# Editing a nanobody against a Streptomyces protease

The target is the nickel-type superoxide dismutase maturation protease from Streptomyces.

Target sequence: MRERRVRPVYAVEVTGPSMVPTLYEGDRLFVRNVNGPADVREGDVVVLRHPLQQDLLIVKRAVERREGGWWVLADNPFGPIADSSVFGTVPDELVLARALVRFRPPRELQRSVAGVLSWAASCVRPLSADRSFSRRLRAR

Starting nanobody, numbered sequentially like the target: QLQLVESGGGLVQAGGSMRLSCAASGSISGYLEGWHRQAPGKQRELVAAIYDGNTYYDDSVKGRFTISRDNTKNTVYLQMNSLKVEDTAVYYCARADPGGSGKVYWGQGTQVTVSS

Predicted starting complex, target first:
Amino acid sequence: MRERRVRPVYAVEVTGPSMVPTLYEGDRLFVRNVNGPADVREGDVVVLRHPLQQDLLIVKRAVERREGGWWVLADNPFGPIADSSVFGTVPDELVLARALVRFRPPRELQRSVAGVLSWAASCVRPLSADRSFSRRLRAR
Amino acid sequence: QLQLVESGGGLVQAGGSMRLSCAASGSISGYLEGWHRQAPGKQRELVAAIYDGNTYYDDSVKGRFTISRDNTKNTVYLQMNSLKVEDTAVYYCARADPGGSGKVYWGQGTQVTVSS
Repeated sequence: MRERRVRPVYAVEVTGPSMVPTLYEGDRLFVRNVNGPADVREGDVVVLRHPLQQDLLIVKRAVERREGGWWVLADNPFGPIADSSVFGTVPDELVLARALVRFRPPRELQRSVAGVLSWAASCVRPLSADRSFSRRLRAR
Repeated sequence: QLQLVESGGGLVQAGGSMRLSCAASGSISGYLEGWHRQAPGKQRELVAAIYDGNTYYDDSVKGRFTISRDNTKNTVYLQMNSLKVEDTAVYYCARADPGGSGKVYWGQGTQVTVSS
């Protein structure tokens, strides 16, 4: 029934270090709601409810499909970080949205033309499924 | 093998400044680099990180600490200003290989003691 309806894209703000260096605190993450498990693929960055504190929204990478859900990991290798290594498989109903792109606002006032150009070249990035840090736990 | 050699720790008065250095043997680029600290009785925590020109700072050190990298020396610095007694900890540098196993390489640690 909903194949022709475009689901809205909306923004959430990244907090905390768990997705460094993919996402830094203050980044804006543009996401689309998940309408079923087929909307999420291995390597997607997802917004989900924390399985043990479901009023808390968190951002992780969906790295492996498991029965009924996803094994999700932080991109930050510098543990300790609460992800599936701590709370196990995240059920599909707790995976709320898939991230499409991130926008990185300037971290401080730019003082030079080179600084402005560098920021403008990097401030928007698509979030692809193939991101290097989360793959350390999946031997390939 | 990648080896990390830390230097610059010691005793400093509150309000003072100190610069930690972490020199690495091996590849110059492509690593996520960070400084961590472990205060007595506490878990090790990430203080600052740098990758591809982007930086992260823990809220407790924002505006006081600056992480930077000198590619010609393959060295990462942590400039610590306006030091507080609660900054007292063993500071560790670390590198993670973003494209490989995600293995984290740690330095030996250097003590920073901030006296009141």

Every structure and binding effect here is computed, not measured.

## The CDR2 face and its neighbors

The first step is Y56→G in the binder's CDR2, where the tyrosine rests against target P17, V20 and Y24. With this edit, binding is expected to decrease relative to the running best, for now the starting design. The variant cannot be placed reliably, but glycine probably leaves bare a nonpolar patch that the ring covers.

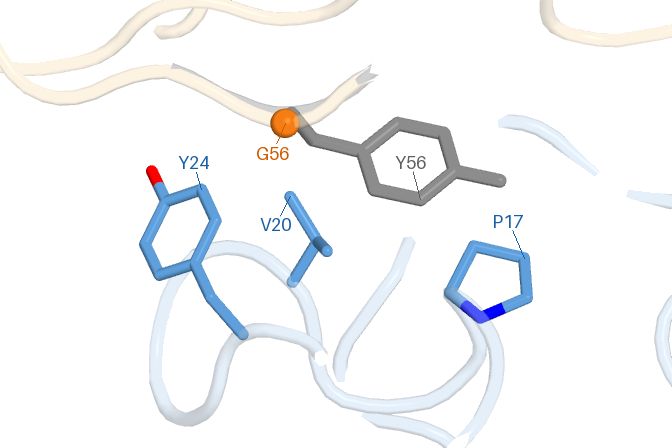
Y56→G laid onto the earlier pose by target P17, V20 and Y24, with the old side chain gray, the new residue orange and the target blue. Dashes in these pictures mark polar contacts in a single prediction; a bond that most other predictions lack is treated as absent in the text.

The next step pairs N54→E in CDR2 with A96→V in CDR3. N54 lies against target Y24, and A96 against target P77 and F78. The pair is expected to weaken the complex greatly. No dependable pose emerges, and the cause could be the added charge, crowding by valine, or both.

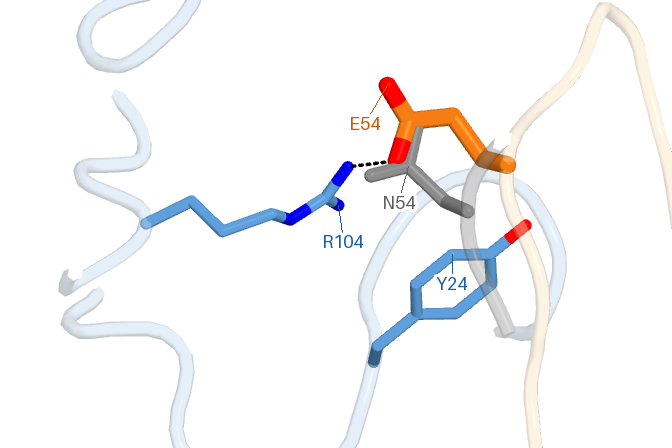
N54→E beside target Y24 and R104.

Now L32→Y in CDR1 and Y51→R in CDR2 arrive with A96→T and P98→I in CDR3. L32 touches target P21, P77 and F78, while Y51 shares P21, A96 shares P77 and F78, and P98 meets target F133. This variant is predicted to bind far more loosely. Its placement is uncertain. Larger or more polar side chains may disrupt a close nonpolar fit, though no single edit can be blamed.

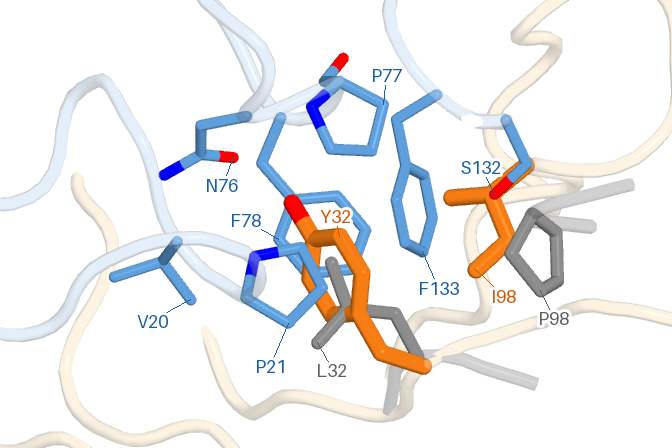
L32→Y and P98→I laid onto the earlier pose, near target P21, P77, F78 and F133.

## Around the target's arginines

S101→R changes a CDR3 serine that only grazes target R136. Predicted binding after this edit: improved, so R101 joins the running best. The arginine lies against R136 despite their shared positive charge. Arginines can stack their flat ends, and the added contact plausibly outweighs the repulsion.

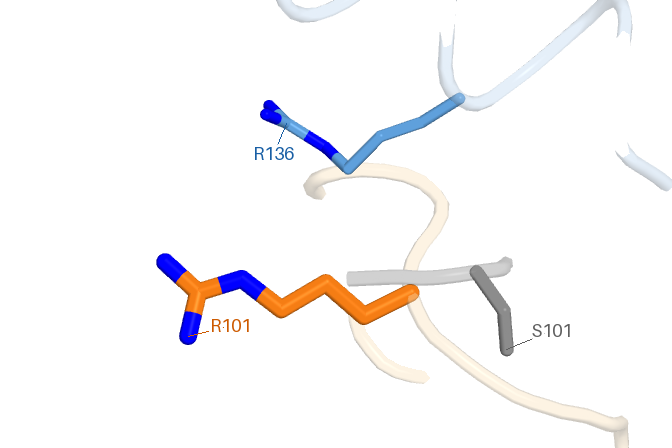
S101→R next to target R136.

The following step combines E33→S in CDR1, T55→D in CDR2, and R95→I and G99→N in CDR3. E33 and R95 brush target F78, T55 brushes target Y24, and G99 makes a backbone hydrogen bond to target R136. Here's what the set does: it raises predicted affinity, and all four edits carry forward.

D55 forms a salt bridge with target R107, S33 and I95 stay at the fringe of target F78, and N99 has no lasting contact. The salt bridge or the removal of charge at binder position 33 might help, but this step cannot separate them.

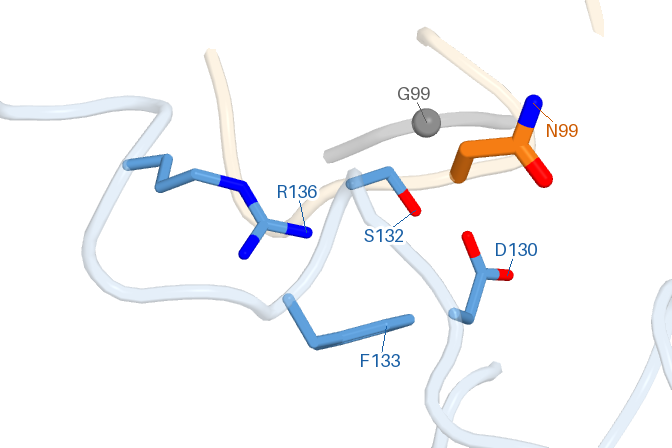
G99→N near target D130, S132, F133 and R136.

## CDR1 and CDR2 side chains

L32→V shortens the CDR1 leucine that sits against target P21, P77 and F78. Binding is expected to fall sharply relative to the running best. Valine still reaches those residues, but binder N54 loses target R104, Y56 loses target P17, and framework K62 loses its salt bridge to target E25. The shorter side chain may make the whole binder settle differently.

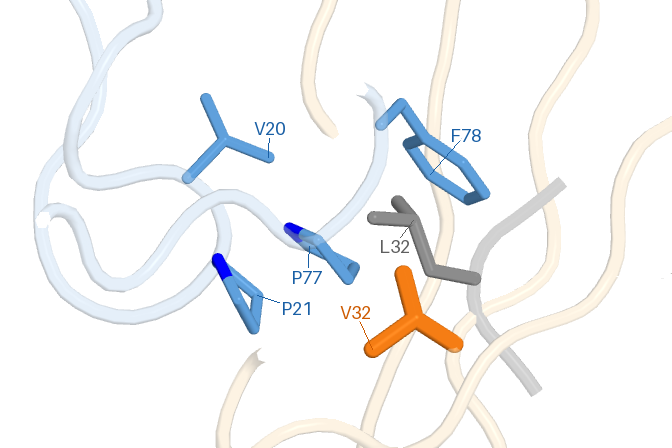
L32→V among target V20, P21, P77 and F78.

D55→Q replaces the CDR2 aspartate paired with target R107. The edit is expected to leave the complex about as strong as before, and the running best keeps D55. Glutamine gives up the salt bridge and only skims target Y24. That suggests the bridge adds little, as often happens when water competes for charged groups.

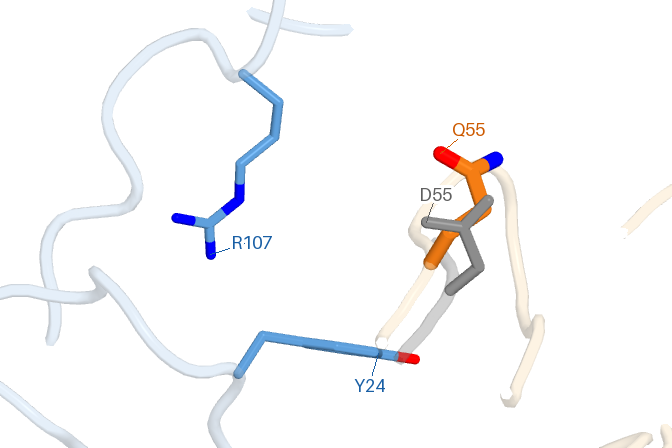
D55→Q with target Y24 and R107.

Next come Y56→V in CDR2 and D97→V in CDR3. Y56 covers target P17, V20 and Y24, whereas D97 hardly reaches target P77. The variant is predicted to bind much more loosely, and the modelling settles on no reliable arrangement. Losing the ring is a plausible cause, given Y56→G, but D97→V may contribute too.

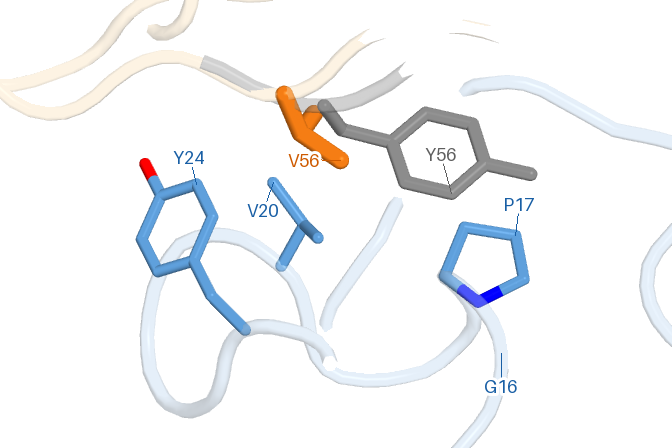
Y56→V facing target G16, P17, V20 and Y24.

## The CDR3 backbone

N99→G puts glycine back in CDR3, replacing an asparagine with no stable target partner. Modelled binding after the edit: greatly improved, making this the running best. G99 regains its backbone hydrogen bond to target R136, and binder G53 gains one to target R107. Glycine probably allows a loop shape that asparagine resists. The earlier four-edit gain therefore seems to have come despite G99→N.

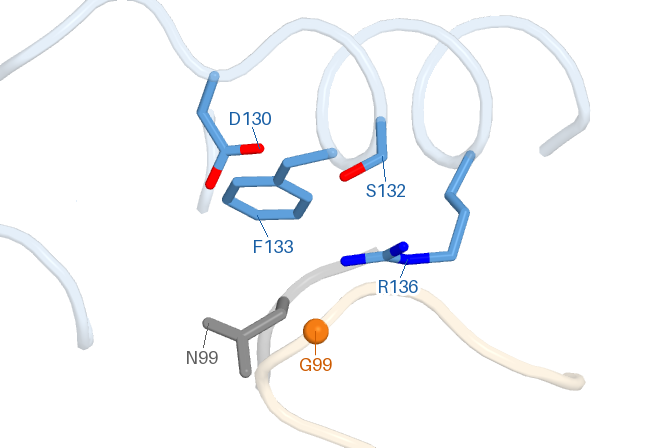
N99→G near target D130, S132, F133 and R136.

## Around target F78 and P21

S33→M lengthens a CDR1 side chain at the edge of target F78. Here's what that does: it keeps predicted affinity about the same, so S33 stays. Methionine also makes only glancing contact with F78. The bond from binder G53 to target R107 disappears at no evident cost, which points to the R136 bond as the more useful gain from N99→G.

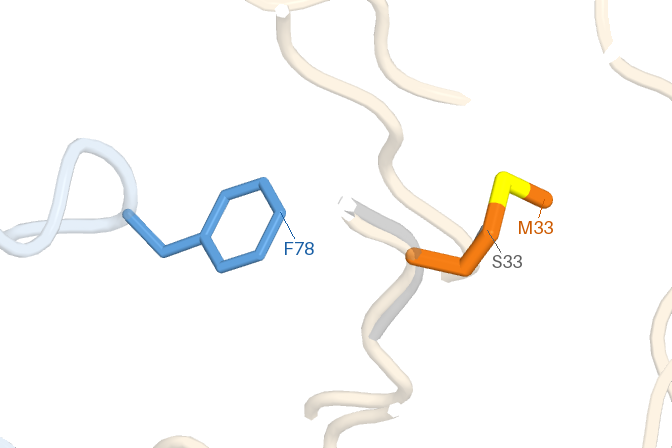
S33→M beside target F78.

S33→D gives that same position, just within reach of target F78, a negative charge. Binding is expected to drop far below that of the running best. Aspartate still scarcely meets F78, but contacts shift elsewhere. Binder framework L46 picks up target V20 and F78, N54 trades its contact with target R104 for a backbone hydrogen bond to target Y24, and K62 loses its salt bridge to target E25.

A charge beside this nonpolar patch may push the binder into a poorer orientation. That would fit the earlier gain when E33 is replaced, although that edit is not tested alone.

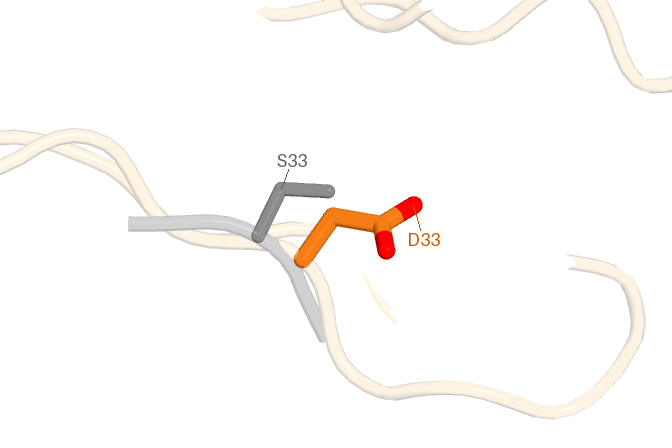
A close-up of S33→D on the binder.

L32→Y and Y51→R now return as a pair. In the running best, L32 nestles among target V20, P21, P77 and F78, and Y51 leans on target P21. The edits are expected to weaken the complex severely, and they yield no trustworthy pose. Tyrosine may be too bulky for the leucine's space, or arginine may be a poor substitute for a ring against proline. Their separate effects remain unknown.

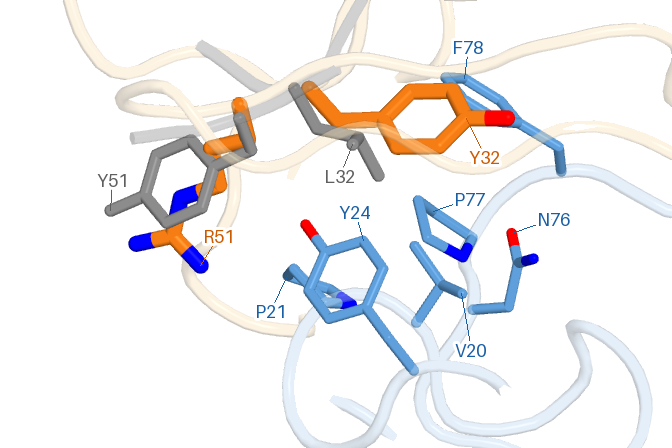
L32→Y and Y51→R laid onto the earlier pose, near target V20, P21, Y24, P77 and F78.

Another step combines S33→M in CDR1 with I95→R in CDR3, where both old residues lightly touch target F78. This variant is predicted to bind more tightly and becomes the running best. Both new residues remain marginal to F78, and binder G53 loses its bond to target R107, so the contacts do not explain the gain. Since S33→M alone is neutral, restoring R95 appears to make the difference, at least alongside M33.

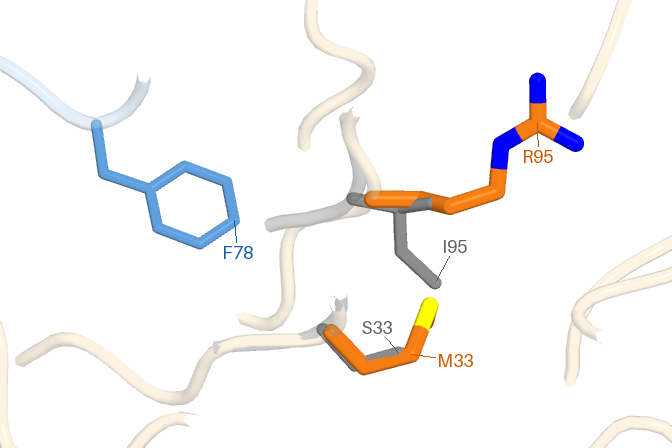
S33→M and I95→R around target F78.

## The CDR3 tip and target R136

G100→A and R101→Y alter neighboring CDR3 residues. G100 skims target F133 and R136, while R101 lies along target R136. Computed binding after these edits: reduced, so neither is kept.

A100 touches target R136 and bonds to it backbone to backbone, and Y101 meets target R136 and R138. Binder L32 and Y51 gain target F133, and P98 gains target S132. However, L32 leaves target V20, and G99 loses its bond to target R136. The new contacts apparently fail to repay those lost.

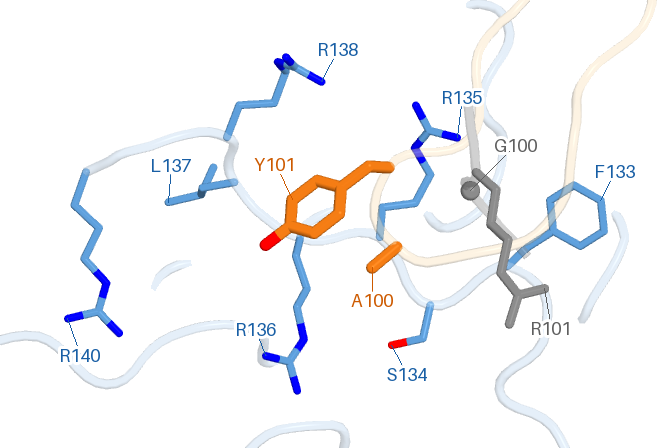
G100→A and R101→Y near target F133, R136 and R138.

R101→K keeps the positive charge of the CDR3 arginine resting on target R136 but changes its shape. Here's what the edit does: it lowers predicted affinity a great deal. Lysine touches target A139 instead, and binder G99 loses its bond to R136, although G53 regains its bond to target R107. Arginine's flat end probably holds the loop in place in a way that charge alone cannot.

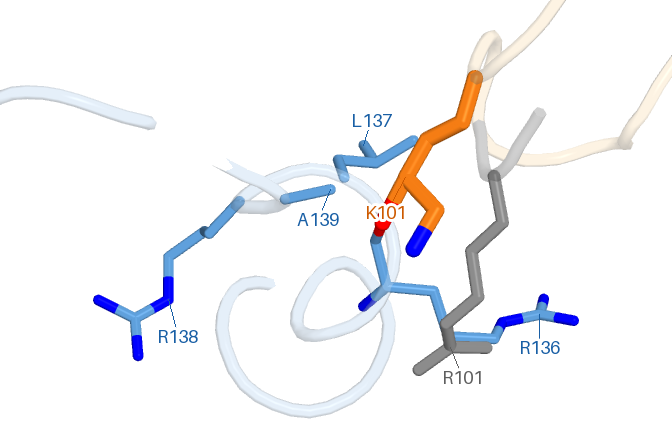
R101→K with target R136, L137, R138 and A139.

## The whole interface

The best design overall comes from the S33→M and I95→R step. It differs from the start by E33→M, T55→D and S101→R, and is predicted to bind far better, with a confidently modelled interface.

Final sequence: QLQLVESGGGLVQAGGSMRLSCAASGSISGYLMGWHRQAPGKQRELVAAIYDGNDYYDDSVKGRFTISRDNTKNTVYLQMNSLKVEDTAVYYCARADPGGRGKVYWGQGTQVTVSS

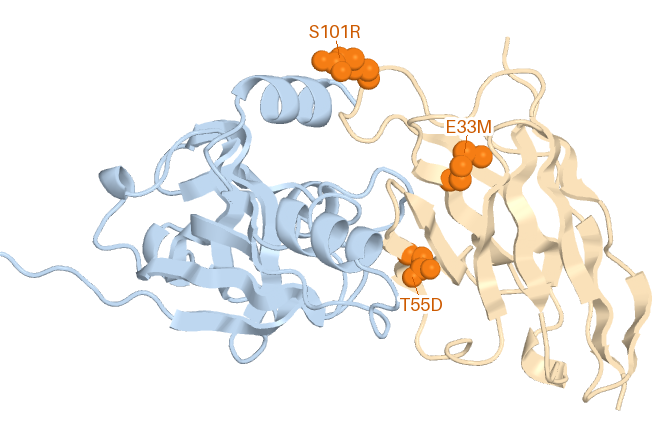
The final complex, with the target pale blue, the binder pale orange and the side chains that differ from the start as orange spheres.

The predictions favor a close, largely nonpolar fit around target P77 and F78, supplied by binder L32, A94, A96 and V104 with framework H36 and W106. Leucine suits position 32, and the tyrosines at 51 and 56 cover the neighboring target patch of P17, V20, P21 and Y24. At target R136, the favored pairing is binder glycine at 99 for the backbone hydrogen bond and arginine at 101 for side-chain contact.

Binder position 55 accepts aspartate or glutamine, and 33 accepts serine or methionine, with arginine preferred at 95 alongside the latter. The predictions argue against shrinking L32 or Y56, placing aspartate at 33 or asparagine at 99, and treating lysine as a stand-in for R101. They also disfavor extra bulk at 32 and 96, though that evidence comes only from combined edits.